Researcher: How does a binder grip a site that mixes acidic side chains, hydrophobic patches and exposed loop backbone? The target is a bacterial protein containing a HicB-like antitoxin domain, and the design is a 76-residue minibinder.

Target sequence: MSTFAIIVERAEDGGYGAWSPDLPGCVALGDTPEETLQEMRQAIQGHLDVMRERGEPLPSPRTVIATTVDAA

Starting design: SEEEEEKERLRRRLRRLIWALRVLARARPSPAVADQLRRAERFLAERPVDLEILREVVEDASDFIAAVTQGRYLDR

Structure prediction before any mutation:
Amino acid sequence: MSTFAIIVERAEDGGYGAWSPDLPGCVALGDTPEETLQEMRQAIQGHLDVMRERGEPLPSPRTVIATTVDAA
Amino acid sequence: SEEEEEKERLRRRLRRLIWALRVLARARPSPAVADQLRRAERFLAERPVDLEILREVVEDASDFIAAVTQGRYLDR
Repeated sequence: MSTFAIIVERAEDGGYGAWSPDLPGCVALGDTPEETLQEMRQAIQGHLDVMRERGEPLPSPRTVIATTVDAA
Repeated sequence: SEEEEEKERLRRRLRRLIWALRVLARARPSPAVADQLRRAERFLAERPVDLEILREVVEDASDFIAAVTQGRYLDR
């Protein structure tokens, strides 16, 4: 079992997008952060399923911690 | 008008697709991603623009992003 980090970003049009530093070819879009996160979870799983079907080596996620800090 | 409203809806969608293409271009550079991004940016800015061409650009970018995300990379 591997854990993949997800980054959800606010877009200029008021929507959201997600990507993963642990799976660079996988993105998702949504209207809310929660929807976007759900879409990204499904996208990651689908991508890994295709890799398994094709016999490709699965990525080894390297992200340990992602966080935020307040800045002035 | 209805046509101008649809164009604006397509432009909003295209801006989201451009965001996704920029993420892919940063993470997995390729001529295919670069071509899609260049085309999408061109038609987002184009005034006037043909409605059918704008629809095609949006649809092509969406299909490309889905294929890459699914792991079915198309390299030409």

Modeller: Every structure and outcome here is a prediction, with no binding measurements behind it. On the binder's helix 1, R16 forms salt bridges with target D13 and D31, while W19 lies across the target's strands and hydrogen-bonds to its E9. Binder V23, L24, A27 and R28 cover the target's P24 to V27 stretch, which T69 also reaches from helix 3.

Researcher: What does T69L do in helix 3?

Modeller: It scores below the starting design. Threonine rests against target C26 and hydrogen-bonds to the target's V27 backbone and H47. Leucine touches target C26 and V27 but loses both bonds, suggesting that hydrophobic bulk does not repay that loss.

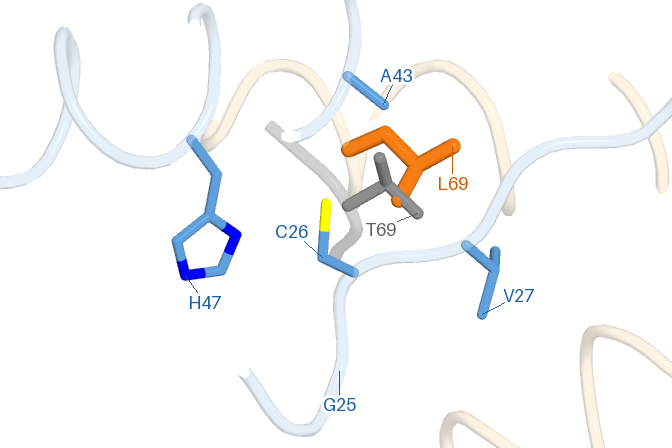
T69L near target C26, V27 and H47, with the old side chain gray, the new one orange and target residues blue. Each close-up shows one of several predicted models, with close polar atoms joined by dashes; only those that persist from model to model count as bonds in the text.

Researcher: And A27Q, at the end of helix 1?

Modeller: The modelled interface improves greatly, making this variant the current lead. Alanine only touches target P24. Glutamine keeps that contact and hydrogen-bonds to the backbone of target S20 and G25, so its amide probably anchors the helix to these loops. Binder V68 and R72 also gain packing against target G25 and V50, respectively.

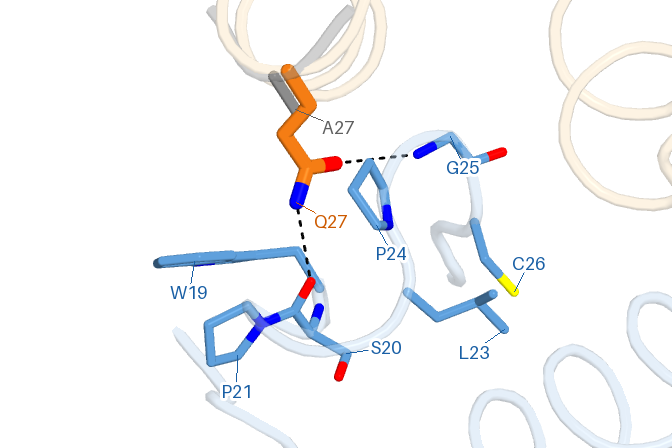
A27Q beside target S20, P24 and G25.

Researcher: What about R16K, L17F, A20Y and T69I together?

Modeller: That variant scores far below the current lead, with no reliable binding arrangement. The edits replace an arginine paired with target D31, remove the threonine hydroxyl, and put rings near target V27 and L29. Lost bonds or crowding could be responsible.

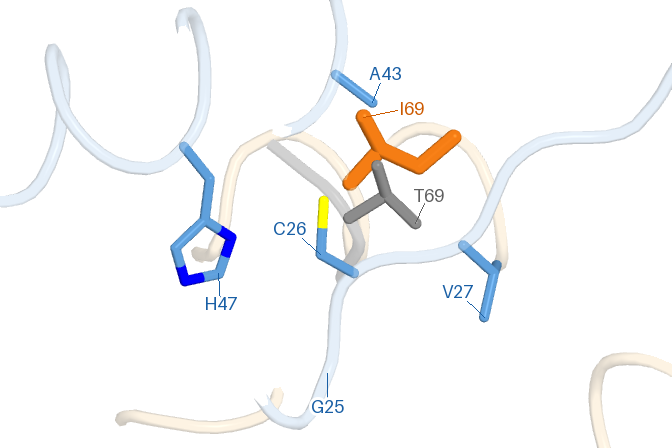
T69I overlaid on the earlier design's pose, near target C26, V27 and H47.

Researcher: How do R28K, Q36E, Q70A and R72Y fare?

Modeller: They score level with the current lead. In the binder's loops, K28 still meets target P24 and adds G25, while Y72 keeps target V50 but loses the salt bridge to E53. That bridge may be dispensable. Binder positions 36 and 70 make little or no contact.

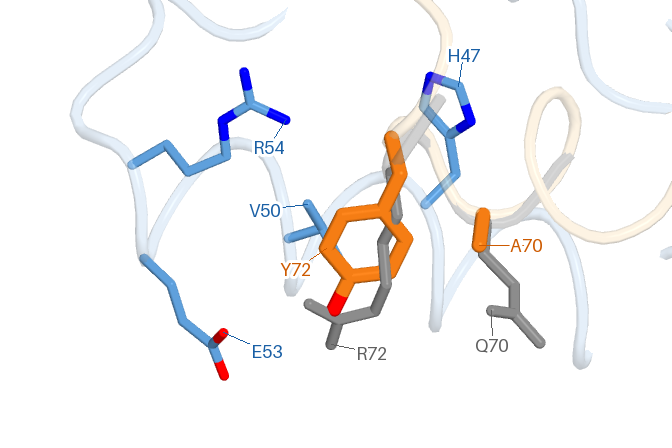
R72Y and Q70A near target H47, V50 and E53.

Researcher: Suppose the edits are L24D, R26D, Q27E and L74V.

Modeller: The modelled interface deteriorates sharply. D24 gives up leucine's packing against target G25 and V27. E27 keeps the bond to target G25 but loses S20, plausibly because a carboxylate cannot donate hydrogen bonds as an amide can. The other edits remove only faint contacts, though none is isolated.

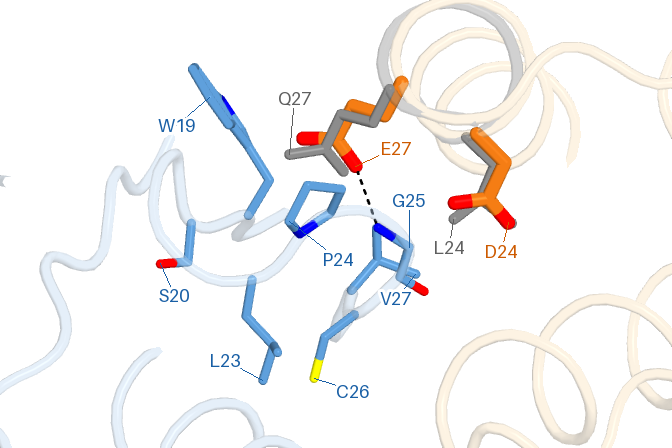
Q27E and L24D beside target S20, G25 and V27.

Researcher: What follows from Q27A, E59R, T69A and G71R?

Modeller: They are predicted to destabilize the complex strongly. The alanines lose the hydrogen bonds to the backbone of target S20, G25 and V27. R71 trades glycine's backbone bond to target R54 for packing against H47 and M51 and a salt bridge with E56, apparently too little compensation.

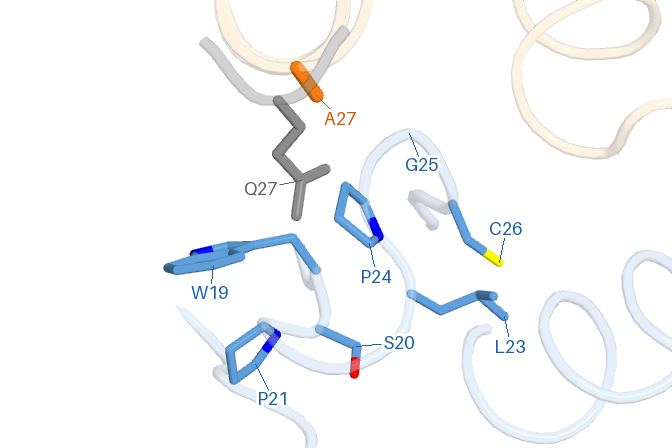
Q27A near target S20, P24 and G25.

Researcher: And R15L, R38A, Q70A and R72D?

Modeller: This variant scores above the current lead and replaces it, so all four edits join Q27. On helix 1, L15 settles against target D13, where arginine only grazed E12. D72 gives up target V50 and E53, while A38 and A70 make little or no contact. The new packing may help, but the credit cannot be divided.

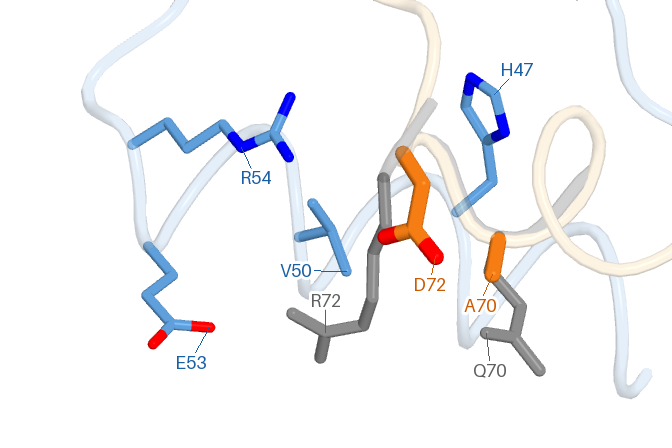
R72D and Q70A near target V50, E53 and R54.

Researcher: What does A20G do within helix 1?

Modeller: The modelled interface is essentially unchanged, so alanine stays. It merely brushes target V27 and L29, and glycine still brushes V27, suggesting that the methyl adds little.

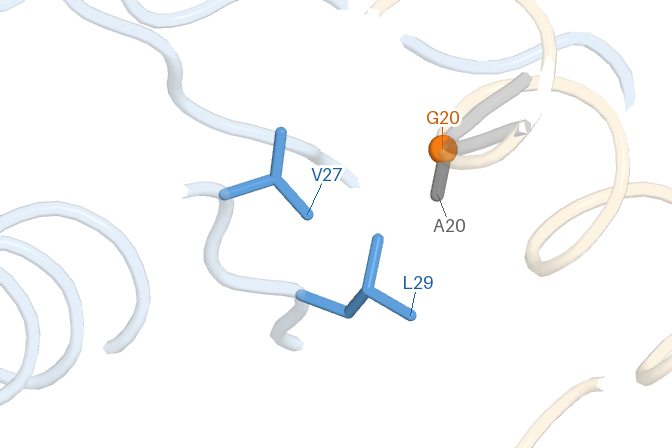
A20G beside target V27 and L29.

Researcher: How about L15K, R16K, L24Y and R26P, all on that helix?

Modeller: Together they score far below the current lead. Binder R16 pairs with target D13 and D31, bonds to the G30 backbone and lies against G15 and L29. K16 retains only the bridge to target D31, perhaps because lysine lacks arginine's broad array of donors. K15 and Y24 keep their predecessors' contacts, but proline may distort the helix, and binder Q27 loses its bond to target S20.

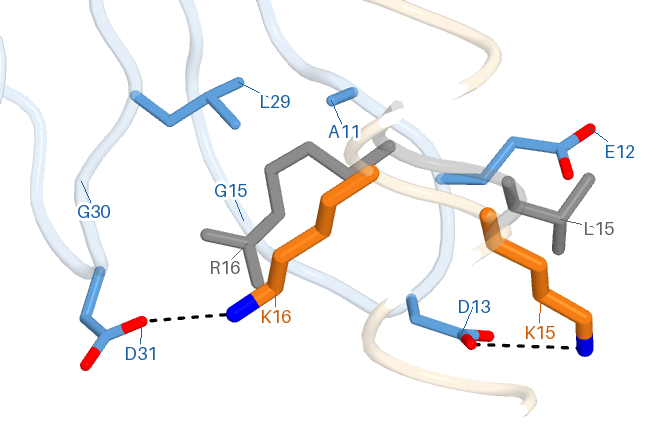
R16K and L15K near target D13, G30 and D31.

Researcher: What happens with R13I, R16E, R28E and L74N?

Modeller: The modelled interface deteriorates severely, and the binder cannot be placed with confidence. E16 would put negative charge beside target D13 and D31, so repulsion is a likely contributor, although the other edits may share the blame.

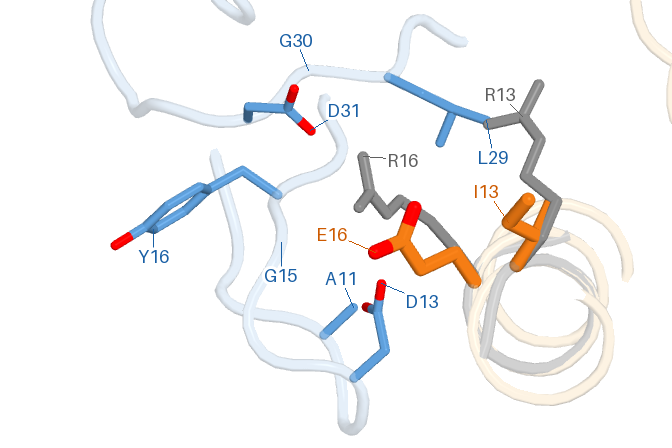
R16E and R13I overlaid on the earlier design's pose, near target D13, L29 and D31.

Researcher: And F43V in helix 2?

Modeller: It scores about the same and is not kept. Neither the ring nor the smaller valine makes lasting contact with the target.

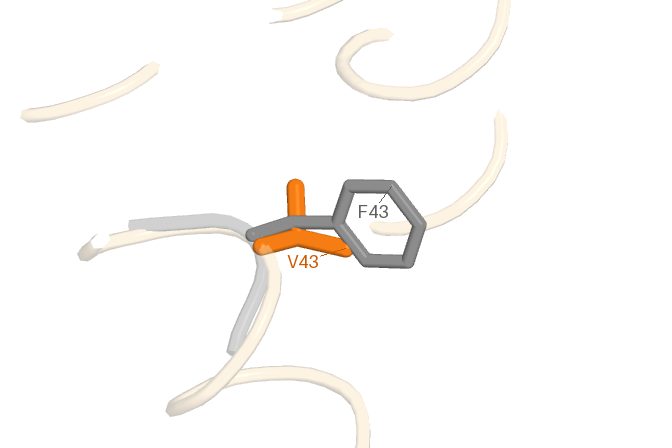
F43V, with no target residue close enough to show.

Researcher: What of A20S, V23M, Q27M and R76Y?

Modeller: They are predicted to destabilize the complex greatly, leaving no dependable placement. M27 lacks the amide that bonds to target S20 and G25, and M23 may fit poorly where valine meets target W19 and V27. Both explanations are inferences from the old contacts.

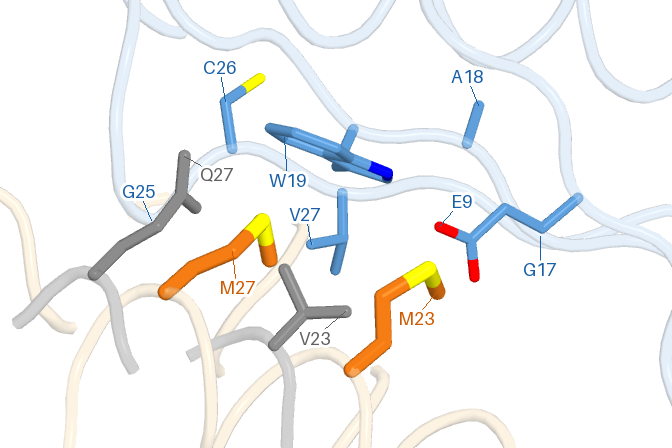
Q27M and V23M with target W19, G25 and V27.

Researcher: Consider L24F, R26L, D75L and R76D.

Modeller: The modelled interface holds steady, and the current lead stays. F24 keeps leucine's contact with target G25 and adds V27, so another large hydrophobic side chain seems acceptable. The other edited positions hardly reach the target.

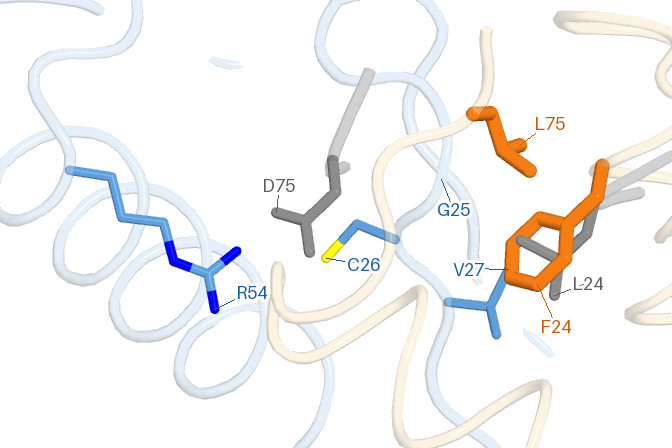
L24F and D75L near target G25, V27 and R54.

Researcher: What does D35A do in helix 2?

Modeller: It scores on a par with the current lead and is not adopted. Neither residue engages the target steadily, so this charge appears unimportant to the interface.

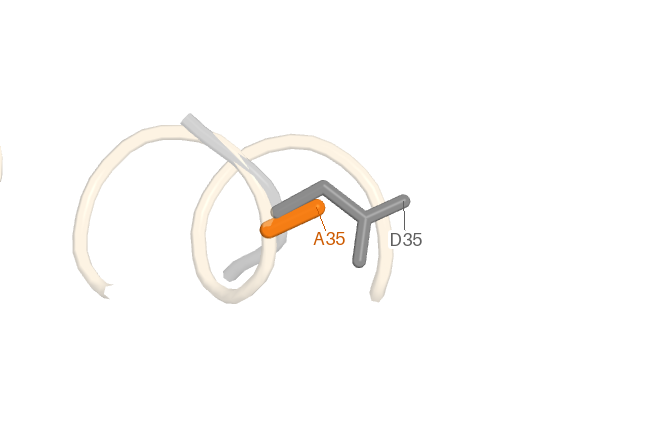
D35A, with no target residue in drawing range.

Researcher: And R16I, R26K, V68E and L74K?

Modeller: The variant scores far below the current lead. I16 keeps packing against target L29 but loses arginine's salt bridges and backbone bond. On helix 3, E68 loosens valine's contact with target G25. Either loss could contribute, despite new backbone bonds from binder T69 and G71.

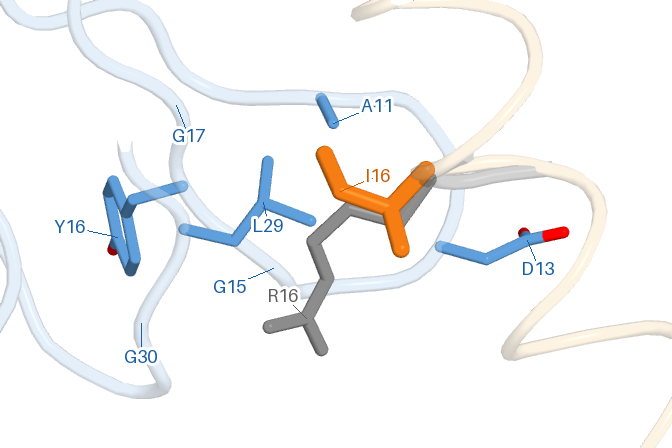
R16I near target D13, L29 and G30.

Researcher: How does A61S fare in helix 3?

Modeller: Predicted stability is much the same, and alanine is retained. The position has no consistent target contact, with or without the hydroxyl.

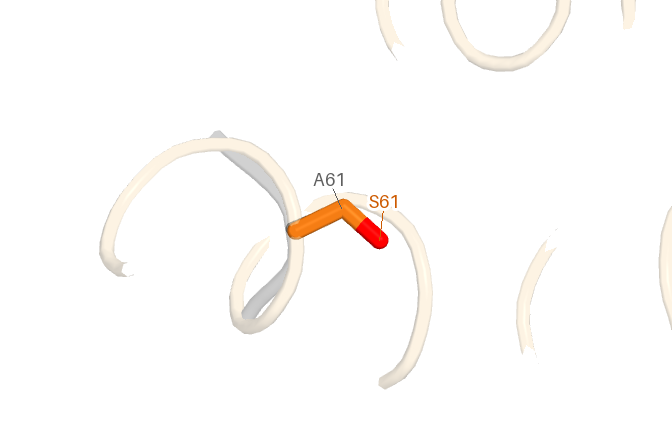
A61S, with no target residue near enough to draw.

Researcher: What about R16N, R26I, Q27Y and R28W?

Modeller: The modelled interface deteriorates greatly. The short, neutral N16 loses both salt bridges, and Y27 exchanges glutamine's bonds to the target backbone for packing against target W19. W28 keeps target P24 and adds G25, but aromatic contact apparently cannot replace those polar interactions.

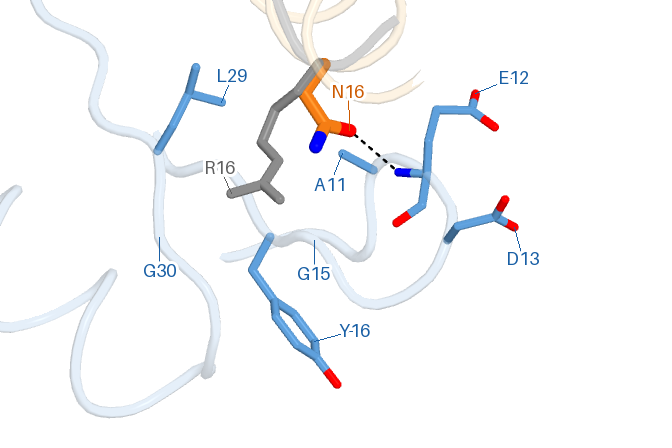
R16N beside target A11, D13, G15 and L29.

Researcher: And R12Q, L24A, D72S and R76K?

Modeller: These are predicted to destabilize the complex strongly. A24 no longer reaches target G25, while the other edited positions keep their marginal or absent contacts. Binder L15 also loses target D13, and binder W19 loses target A11. Helix 1 may sit less snugly, though these modest changes do not fully explain so large a drop.

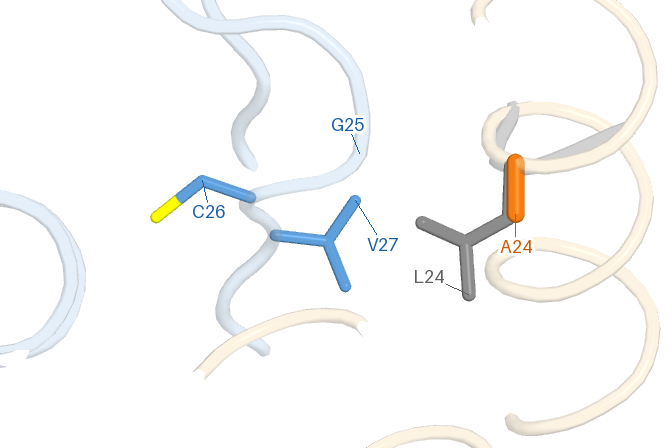
L24A near target G25, C26 and V27.

Researcher: Which design is best overall?

Modeller: The one carrying A27Q plus R15L, R38A, Q70A and R72D. It scores far above the start, with a confidently predicted interface.

Final design: SEEEEEKERLRRRLLRLIWALRVLARQRPSPAVADQLARAERFLAERPVDLEILREVVEDASDFIAAVTAGDYLDR

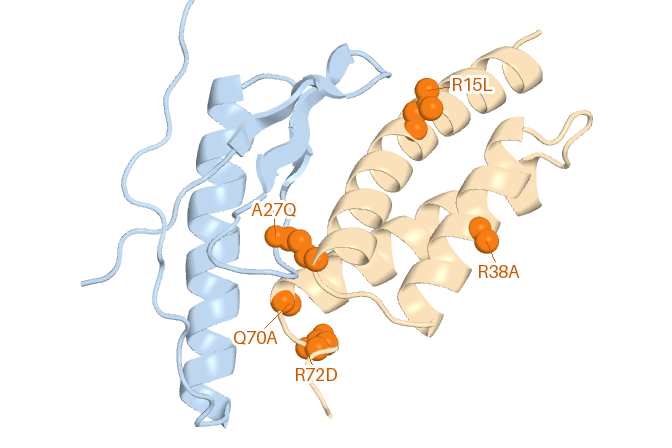
The final complex, with the target pale blue, the binder pale orange and side chains that differ from the start as orange spheres.

Researcher: What does this target want from a binder?

Modeller: The predictions favor polar anchors around a hydrophobic helix face. They prefer arginine at binder position 16 for target D13 and D31, glutamine at 27 for the backbone of target S20 and G25, and threonine at 69 for the backbone of target V27. Single edits support Q27 and T69, whereas the case for R16 rests on combined edits.

Between the anchors, binder W19 covers the target's strands, though it is never varied, and V23 meets target W19 and V27. Leucine or phenylalanine at binder position 24 appears to suit target G25, and L15 may add useful packing against target D13.

The predictions disfavor variants that replace those anchors, put acid at binder position 16, or make position 24 small or charged. Single edits away from the interface change little.